# Shaping a helical minibinder against a Sulfurimonas copper-binding protein

The target was a copper-binding protein from an unclassified Sulfurimonas, or possibly one domain of it.

Target sequence: MAATGTVKSIAANHESLRIFHDPIPSLKWPAMNMEFIVKDHNLTHTLEVGDKVKFEFIPGESGNMIVKIGK

Starting minibinder, 85 residues: SELEQVRRVVESLIELMKDKNLRLAIILLREMVNNFSERYSRIFRRYLRLLRRMKRRGEYSDENYERVVKKLESFLSIVKKELAQ

Predicted starting complex, target first:
Amino acid sequence: MAATGTVKSIAANHESLRIFHDPIPSLKWPAMNMEFIVKDHNLTHTLEVGDKVKFEFIPGESGNMIVKIGK
Amino acid sequence: SELEQVRRVVESLIELMKDKNLRLAIILLREMVNNFSERYSRIFRRYLRLLRRMKRRGEYSDENYERVVKKLESFLSIVKKELAQ
Repeated sequence: MAATGTVKSIAANHESLRIFHDPIPSLKWPAMNMEFIVKDHNLTHTLEVGDKVKFEFIPGESGNMIVKIGK
Repeated sequence: SELEQVRRVVESLIELMKDKNLRLAIILLREMVNNFSERYSRIFRRYLRLLRRMKRRGEYSDENYERVVKKLESFLSIVKKELAQ
């Protein structure tokens, strides 16, 4: 899934971040603050709170996993 | 406001259930339980348990989906009435 949003927080261990994402019409999800899991910590290395981002993720019952993210 | 966000989430849940996207509705509800005050978190947790039970029991008939949609529409009506005050 492709989405855009603003980084609200980054976990100290870089295993997750919270993004206030813009609406995702294909999922019927409104704009909201969500937690995203990061398995590849290189993806978040340059990110800061407040950054506007484009990202791709896999929705899942065990968590929403970031595949790709950038400014 | 919190009540406006509740309205938007419930509207999204209704659309997902009308499209029989049980998996995506469960994922949305799981995220919402931690995003609202206790009053609404308790309500969303109740819906989350309902949908997880529906999935666990394999209750995928049109009638089962419509029953959930009717419950959500009743809740949406209450939320909209409160917003209009």

The site on the target combined a strand (M32 to E35), the stretch before it (L27 to A31) and a loop (P59 to N64). Every structure and binding effect here was computed, and experiments would be needed to confirm them. Each mutant was compared with its parent, the best design up to that point. Below, residues belong to the binder unless labelled as the target's.

## 1. L24->Q and E31->G

In helix 2, L24 rested against target L27, while E31 touched target M34 and hydrogen-bonded to target N64. The mutant scored level with the parent and was not kept. Both new residues only grazed the target, though fresh contacts, including a salt bridge from R23 to target E61, may have compensated.

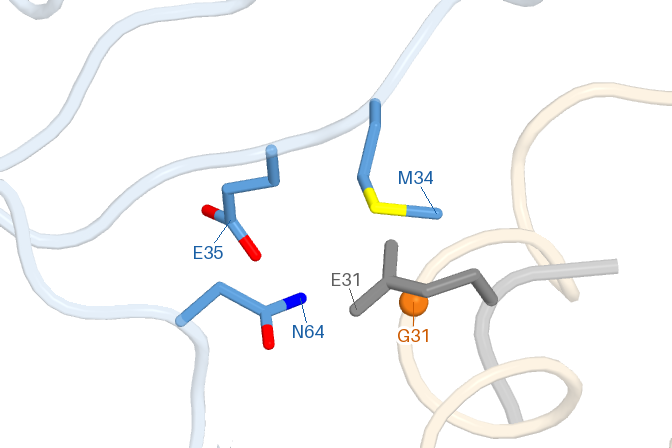
E31->G near target M34, E35 and N64, with the old side chain gray, the new residue orange and target residues blue. These views use one predicted model apiece and draw its polar contacts as dashes; the description keeps to bonds found in a majority of the models.

## 2. L24->Q, M32->Q and N35->Q

L24 contacted target L27, binder M32 met target M32, and loop residue N35 brushed target R18 and N33. The calculation strongly disfavored this combination. No reliable pose emerged, so contacts could not explain the drop.

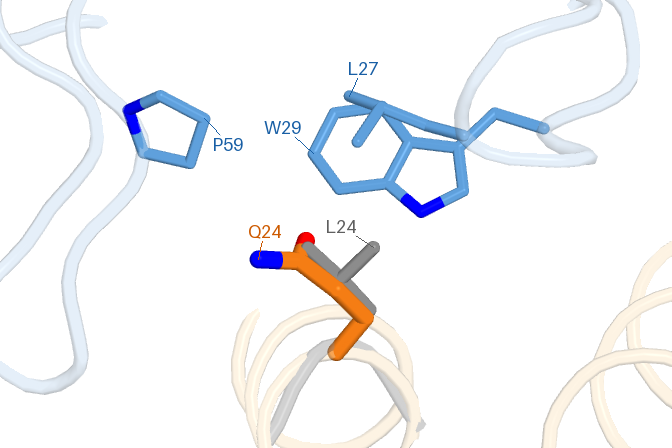
L24->Q beside target L27, W29 and P59.

## 3. E31->G and N35->Q

E31 reached target M34 and N64, while N35 hardly met the target. This pair scored above the parent and was carried forward. G31 made a backbone-to-backbone hydrogen bond with target E35, and Q35 lay against target N33 and bonded to its backbone. Glycine probably let the helix approach the strand while the longer amide bridged the gap, though neither mutation was tested alone.

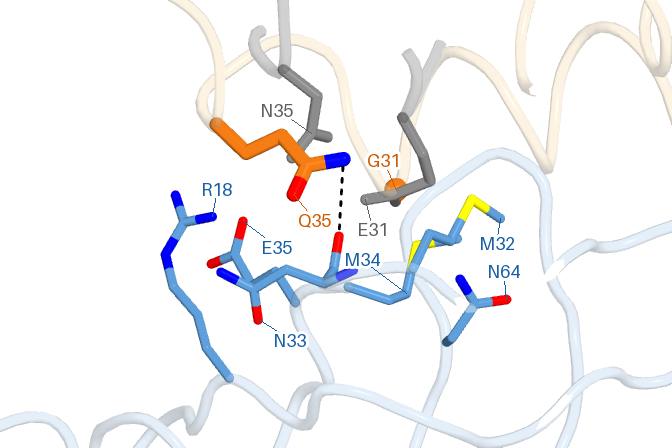
E31->G and N35->Q with target R18, N33, M34 and E35.

## 4. L24->E and I27->V

L24 now only skimmed target L27, whereas I27 sat against target P59, G60 and E61. The calculation showed no preference, and the parent stayed. The binder shifted, leaving both new residues with marginal contacts. Gains elsewhere, such as V9 against target M32, may have offset the lost loop packing.

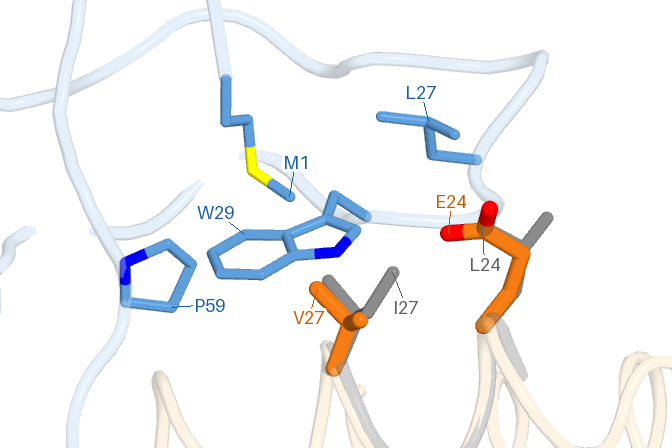
I27->V and L24->E near target L27, W29 and P59, with the old binder overlaid on the new pose.

## 5. Q5->N, R23->H and L24->Y

Q5 bonded to the backbone of target A31 and touched target M32; R23 met target E61, and L24 grazed target L27. Together the mutations were expected to hurt. The pose was too uncertain to show why, though shorter side chains at 5 and 23 might have missed their partners.

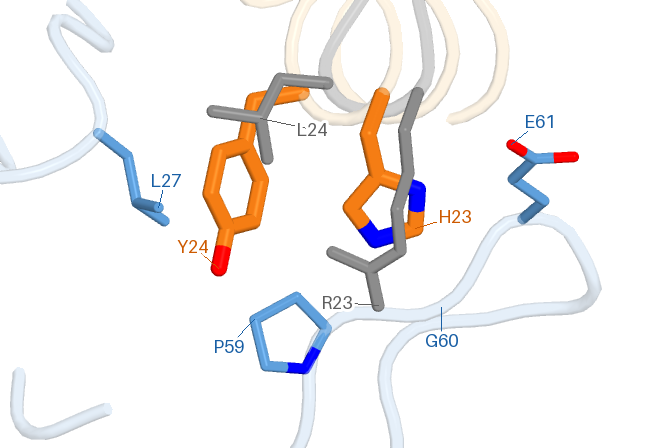
L24->Y and R23->H near target L27, P59 and E61.

## 6. L16->H and M32->Q

L16 in helix 1 leaned on target K28, and binder M32 on target M34. The calculation favored this mutant, which became the parent. Q32 hydrogen-bonded to the backbone of target N33, H16 made only light contact, and R30 gained a salt bridge to target E35. An amide plausibly suited the exposed strand backbone better than methionine, but the two contributions were not separated.

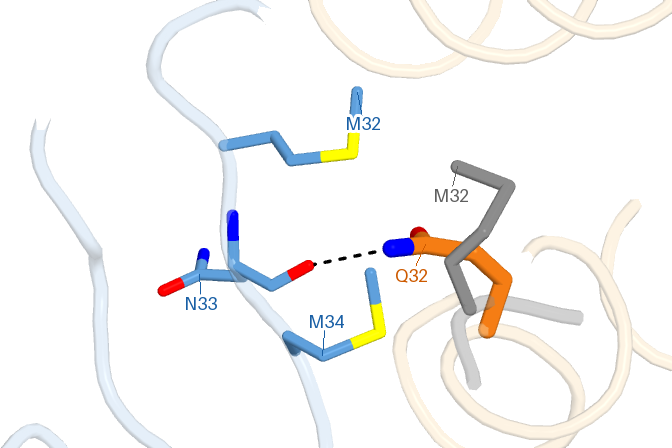
Binder M32->Q facing target M32, N33 and M34.

## 7. R8->M and L28->I

R8 bonded to the backbone of target A31, and L28 nestled against target W29 and M32. The result scored below the parent. M8 traded the hydrogen bond for contact with target P30, and I28 kept leucine's partners, but N34 lost its bond to target E35. Isoleucine's branch near the backbone may have nudged helix 2 and the following loop.

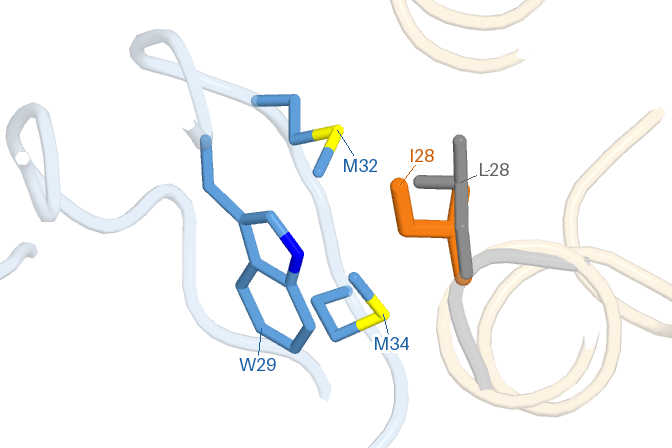
L28->I against target W29, M32 and M34.

## 8. I27->W, L28->K and N34->H

I27 and L28 both contacted target W29, while N34 hydrogen-bonded to target R18 and E35. These mutations were expected to hurt badly. No dependable pose was found; crowding at 27 and a charge against the nonpolar patch at 28 were possible causes.

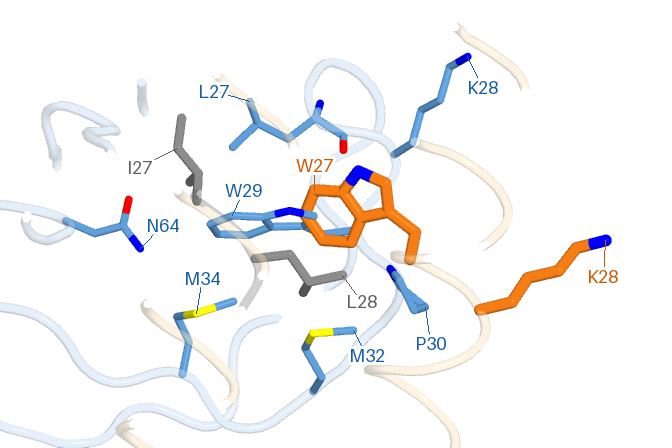
I27->W and L28->K near target W29 and M32, with the mutant overlaid on the parent's pose.

## 9. H16->L, Q32->A and Q35->D

H16 brushed target L27 to W29, Q32 bonded to target N33, and Q35 bonded to target R18 while touching target N33 and M34. The calculation disfavored the set. L16 regained contact with target K28 and D35 formed a salt bridge with target R18, but A32 lost the strand hydrogen bond, as did G31. The new charge pair apparently could not replace those bonds.

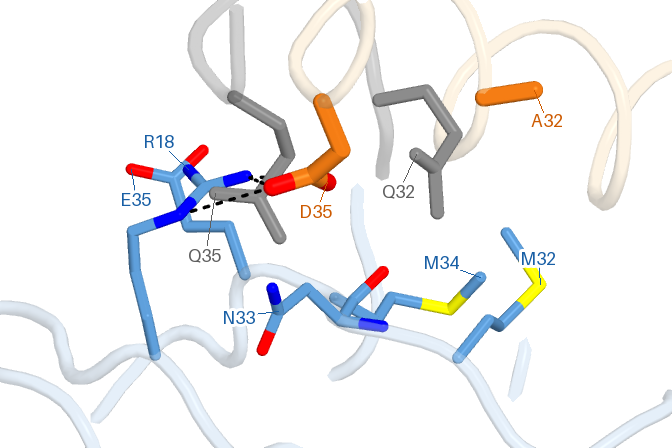
Q35->D and Q32->A with target R18, M32 and N33.

## 10. R23->N and L28->I

R23 lay along target E61, and L28 covered target W29 and M32. This mutant scored far below the parent and gave no trustworthy pose. Another setback involving L28->I suggested that leucine's shape mattered, although neither mutant isolated it.

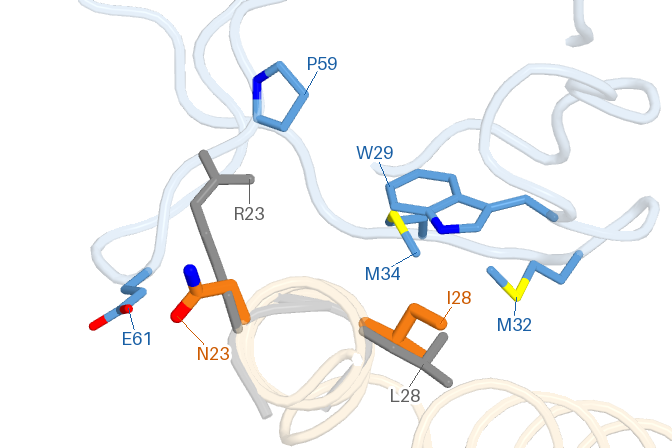
L28->I and R23->N near target W29, M32 and E61.

## 11. I27->V and R30->Y

I27 spanned target W29 and P59 to E61; R30 paired with target E35 and bonded to the backbone of target S62. The pair was heavily disfavored by the calculation. V27 kept the same partners and Y30 kept the backbone bond, but the salt bridge disappeared, along with the bond from N34 to target E35. Removing the positive charge was a likely cause.

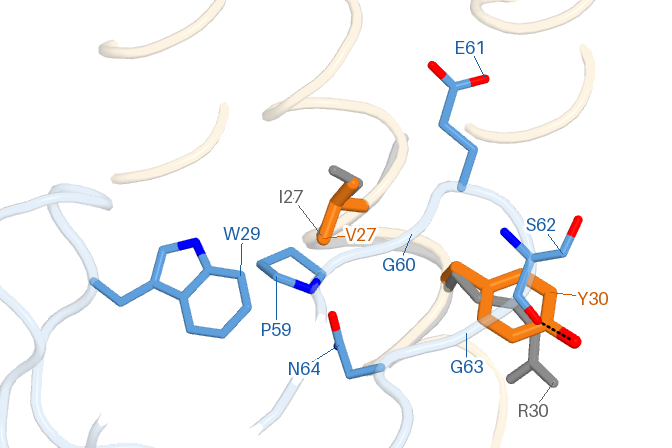
I27->V and R30->Y with target W29 and the target's P59 to N64 loop.

## 12. R23->K and R30->M

R23 touched target E61, and R30 linked target E35 with target S62 and G63. Replacing both was expected to hurt greatly. The pose moved, K23 had no lasting contact, and M30 settled on target G60. Methionine could supply neither of arginine's polar interactions, which probably contributed.

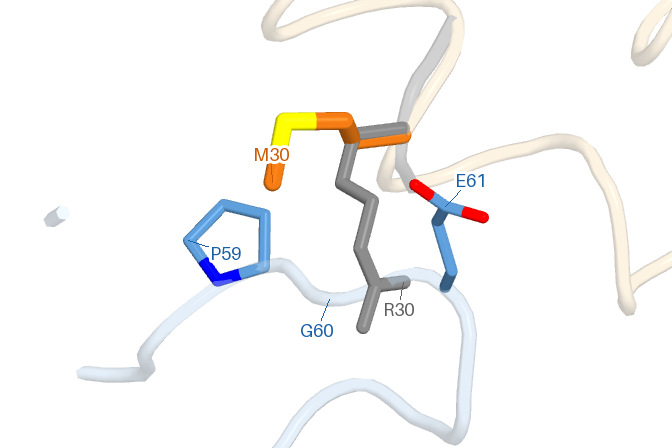
R30->M near target P59, G60 and E61, with the old binder overlaid on the new pose.

## 13. I26->N and Q35->W

I26 contacted target E61, and Q35 engaged target R18, N33 and M34. The mutant scored about even with the parent, which was retained. N26 still met target E61, while W35 also reached target K8 and E35 and bonded to the backbone of target M34. Position 35 seemed to have room for bulk, but the broader contact brought no net predicted gain.

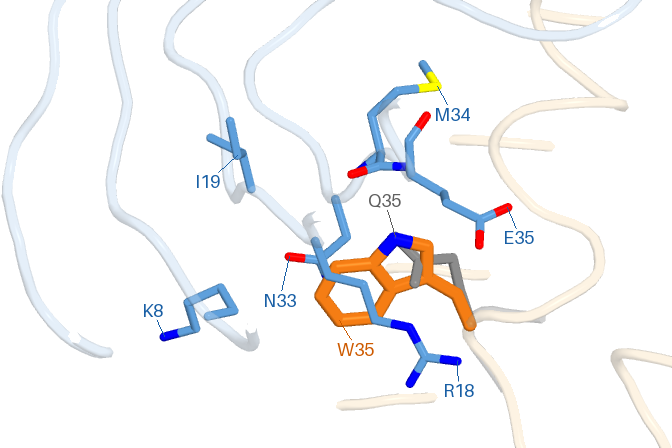
Q35->W among target K8, R18, N33, M34 and E35.

## 14. R8->M, S12->V and K70->R

R8 bonded to the backbone of target A31, S12 only skirted target K28, P30 and M32, and K70 in helix 4 had no steady contact. This mutant scored far above the parent and replaced it. M8 and V12 both packed against target P30, with M8 also reaching target M32, and H16 gained a hydrogen bond to target W29. R70 stayed off the interface. Better nonpolar coverage of the proline was the likeliest reason, though no single mutation could be credited.

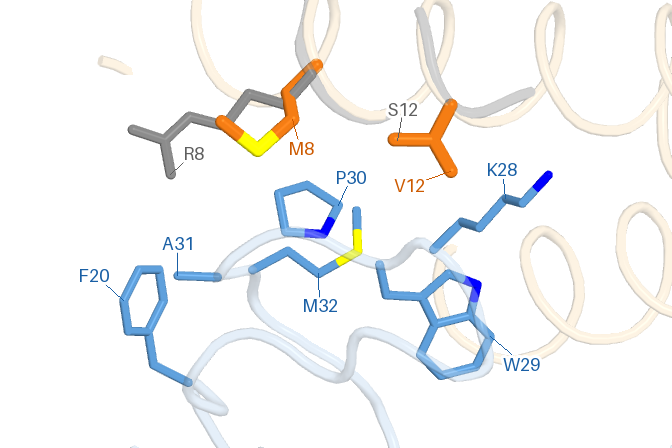
R8->M and S12->V around target W29, P30, A31 and M32.

## 15. E15->R and R67->K

E15 rested on target K28, while R67 had no regular target partner. Little change was expected, and the parent stood. R15 still touched target K28 despite the charge reversal, suggesting that charge mattered little at this contact.

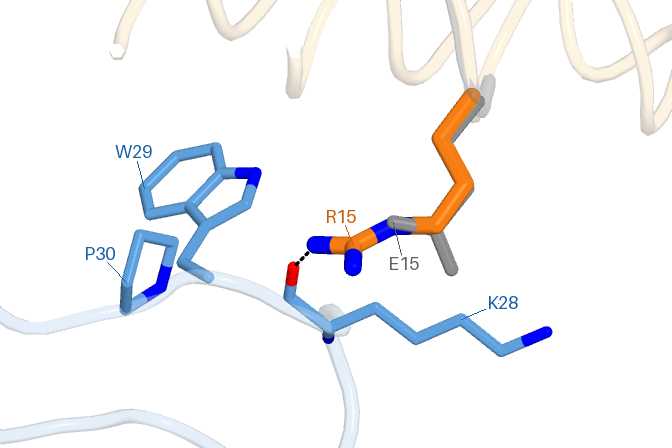
E15->R beside target K28, W29 and P30.

## 16. I26->L and R30->K

I26 touched target E61, and R30 held target E35 and S62. The calculation sharply disfavored these conservative mutations, and the binder could not be placed reliably. Lysine kept the charge but may have lacked arginine's reach and multiple hydrogen-bond donors; I26->L could also have contributed.

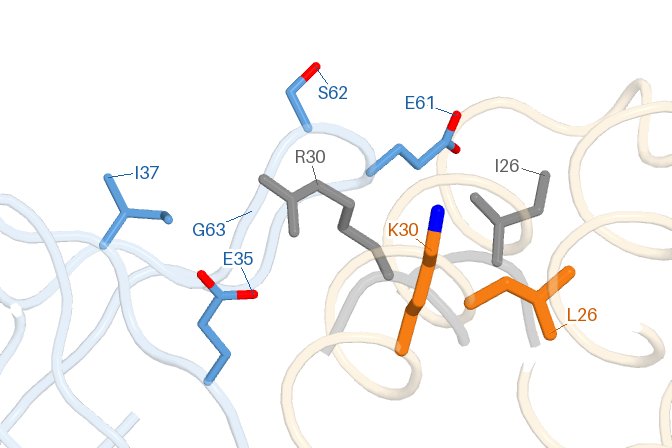
R30->K and I26->L near target E35, E61 and S62, with the mutant overlaid on the parent's pose.

## 17. G31->I and Q35->L

G31 shared a backbone hydrogen bond with target E35, and Q35 bonded to target R18 and touched target M34. The mutant scored well below the parent, a large drop, with no convincing pose. Isoleucine may have blocked the close approach to the strand, and leucine's side chain could not hydrogen-bond.

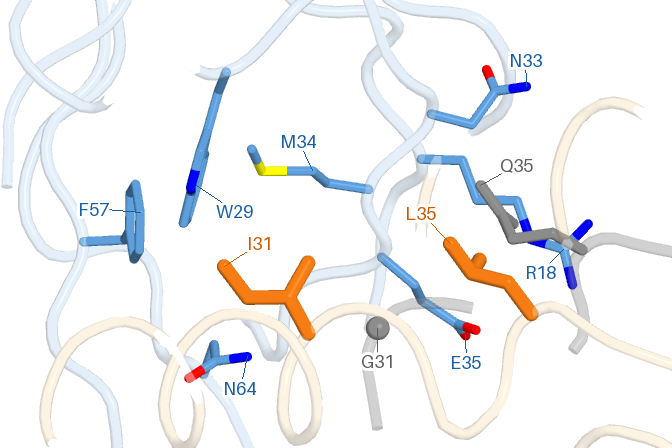
Q35->L and G31->I near target R18, M34 and E35.

## 18. L24->M, R30->Y and K55->R

L24 contacted target L27 and W29, while R30 and K55 formed salt bridges with target E35 and E61, respectively. The combination was expected to hurt severely. M24 and R55 preserved their partners, whereas Y30 held the target loop without the salt bridge, again implicating the loss of arginine. H16 and L28 also lost their contacts with target W29.

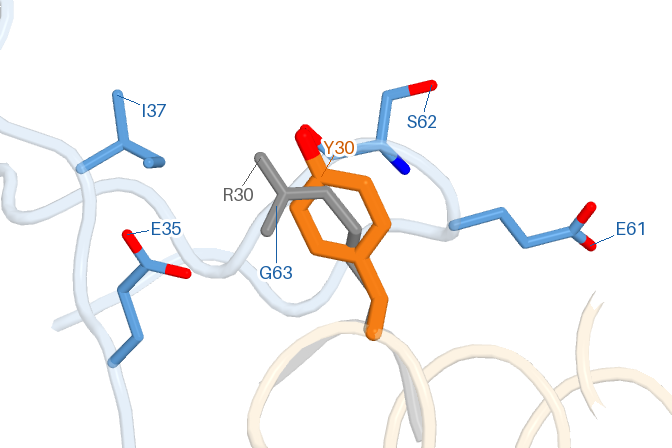
R30->Y with target E35, S62 and G63.

## What this target wants from a binder

The best design was mutant 14, which scored far above the start and had a confidently predicted interface. It carried R8->M, S12->V, L16->H, E31->G, M32->Q, N35->Q and K70->R.

Final sequence: SELEQVRMVVEVLIEHMKDKNLRLAIILLRGQVNQFSERYSRIFRRYLRLLRRMKRRGEYSDENYERVVRKLESFLSIVKKELAQ

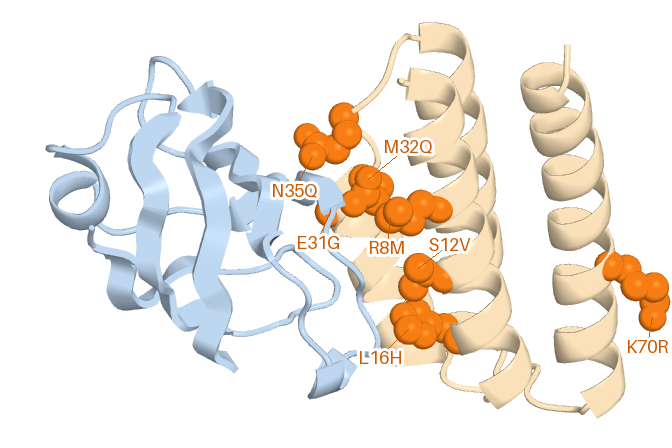
The final complex, with the target pale blue, the binder pale orange and side chains that differ from the start as orange spheres.

The predictions favored nonpolar side chains over the target's W29, P30 and M32: methionine at 8, valine at 12, isoleucine at 27 and leucine at 28, with H16 adding a hydrogen bond. Along the target strand and nearby target R18, they favored close hydrogen bonding, from glycine at 31 and amides at 32, 34 and 35. Arginine at 30 tied target E35 to the target loop, while R23, R52 and K55 surrounded target E61. Position 15 tolerated a charge reversal, and 24 accepted polar residues in some combinations.

Since mutations came in groups, these assignments remain inferences. The clearest thing to avoid was replacing R30, as every mutant that did so scored far below its parent, even with lysine. The predictions also argued against replacing L28 or R23, adding bulk at 27, putting isoleucine at 31, or removing the amide at 32.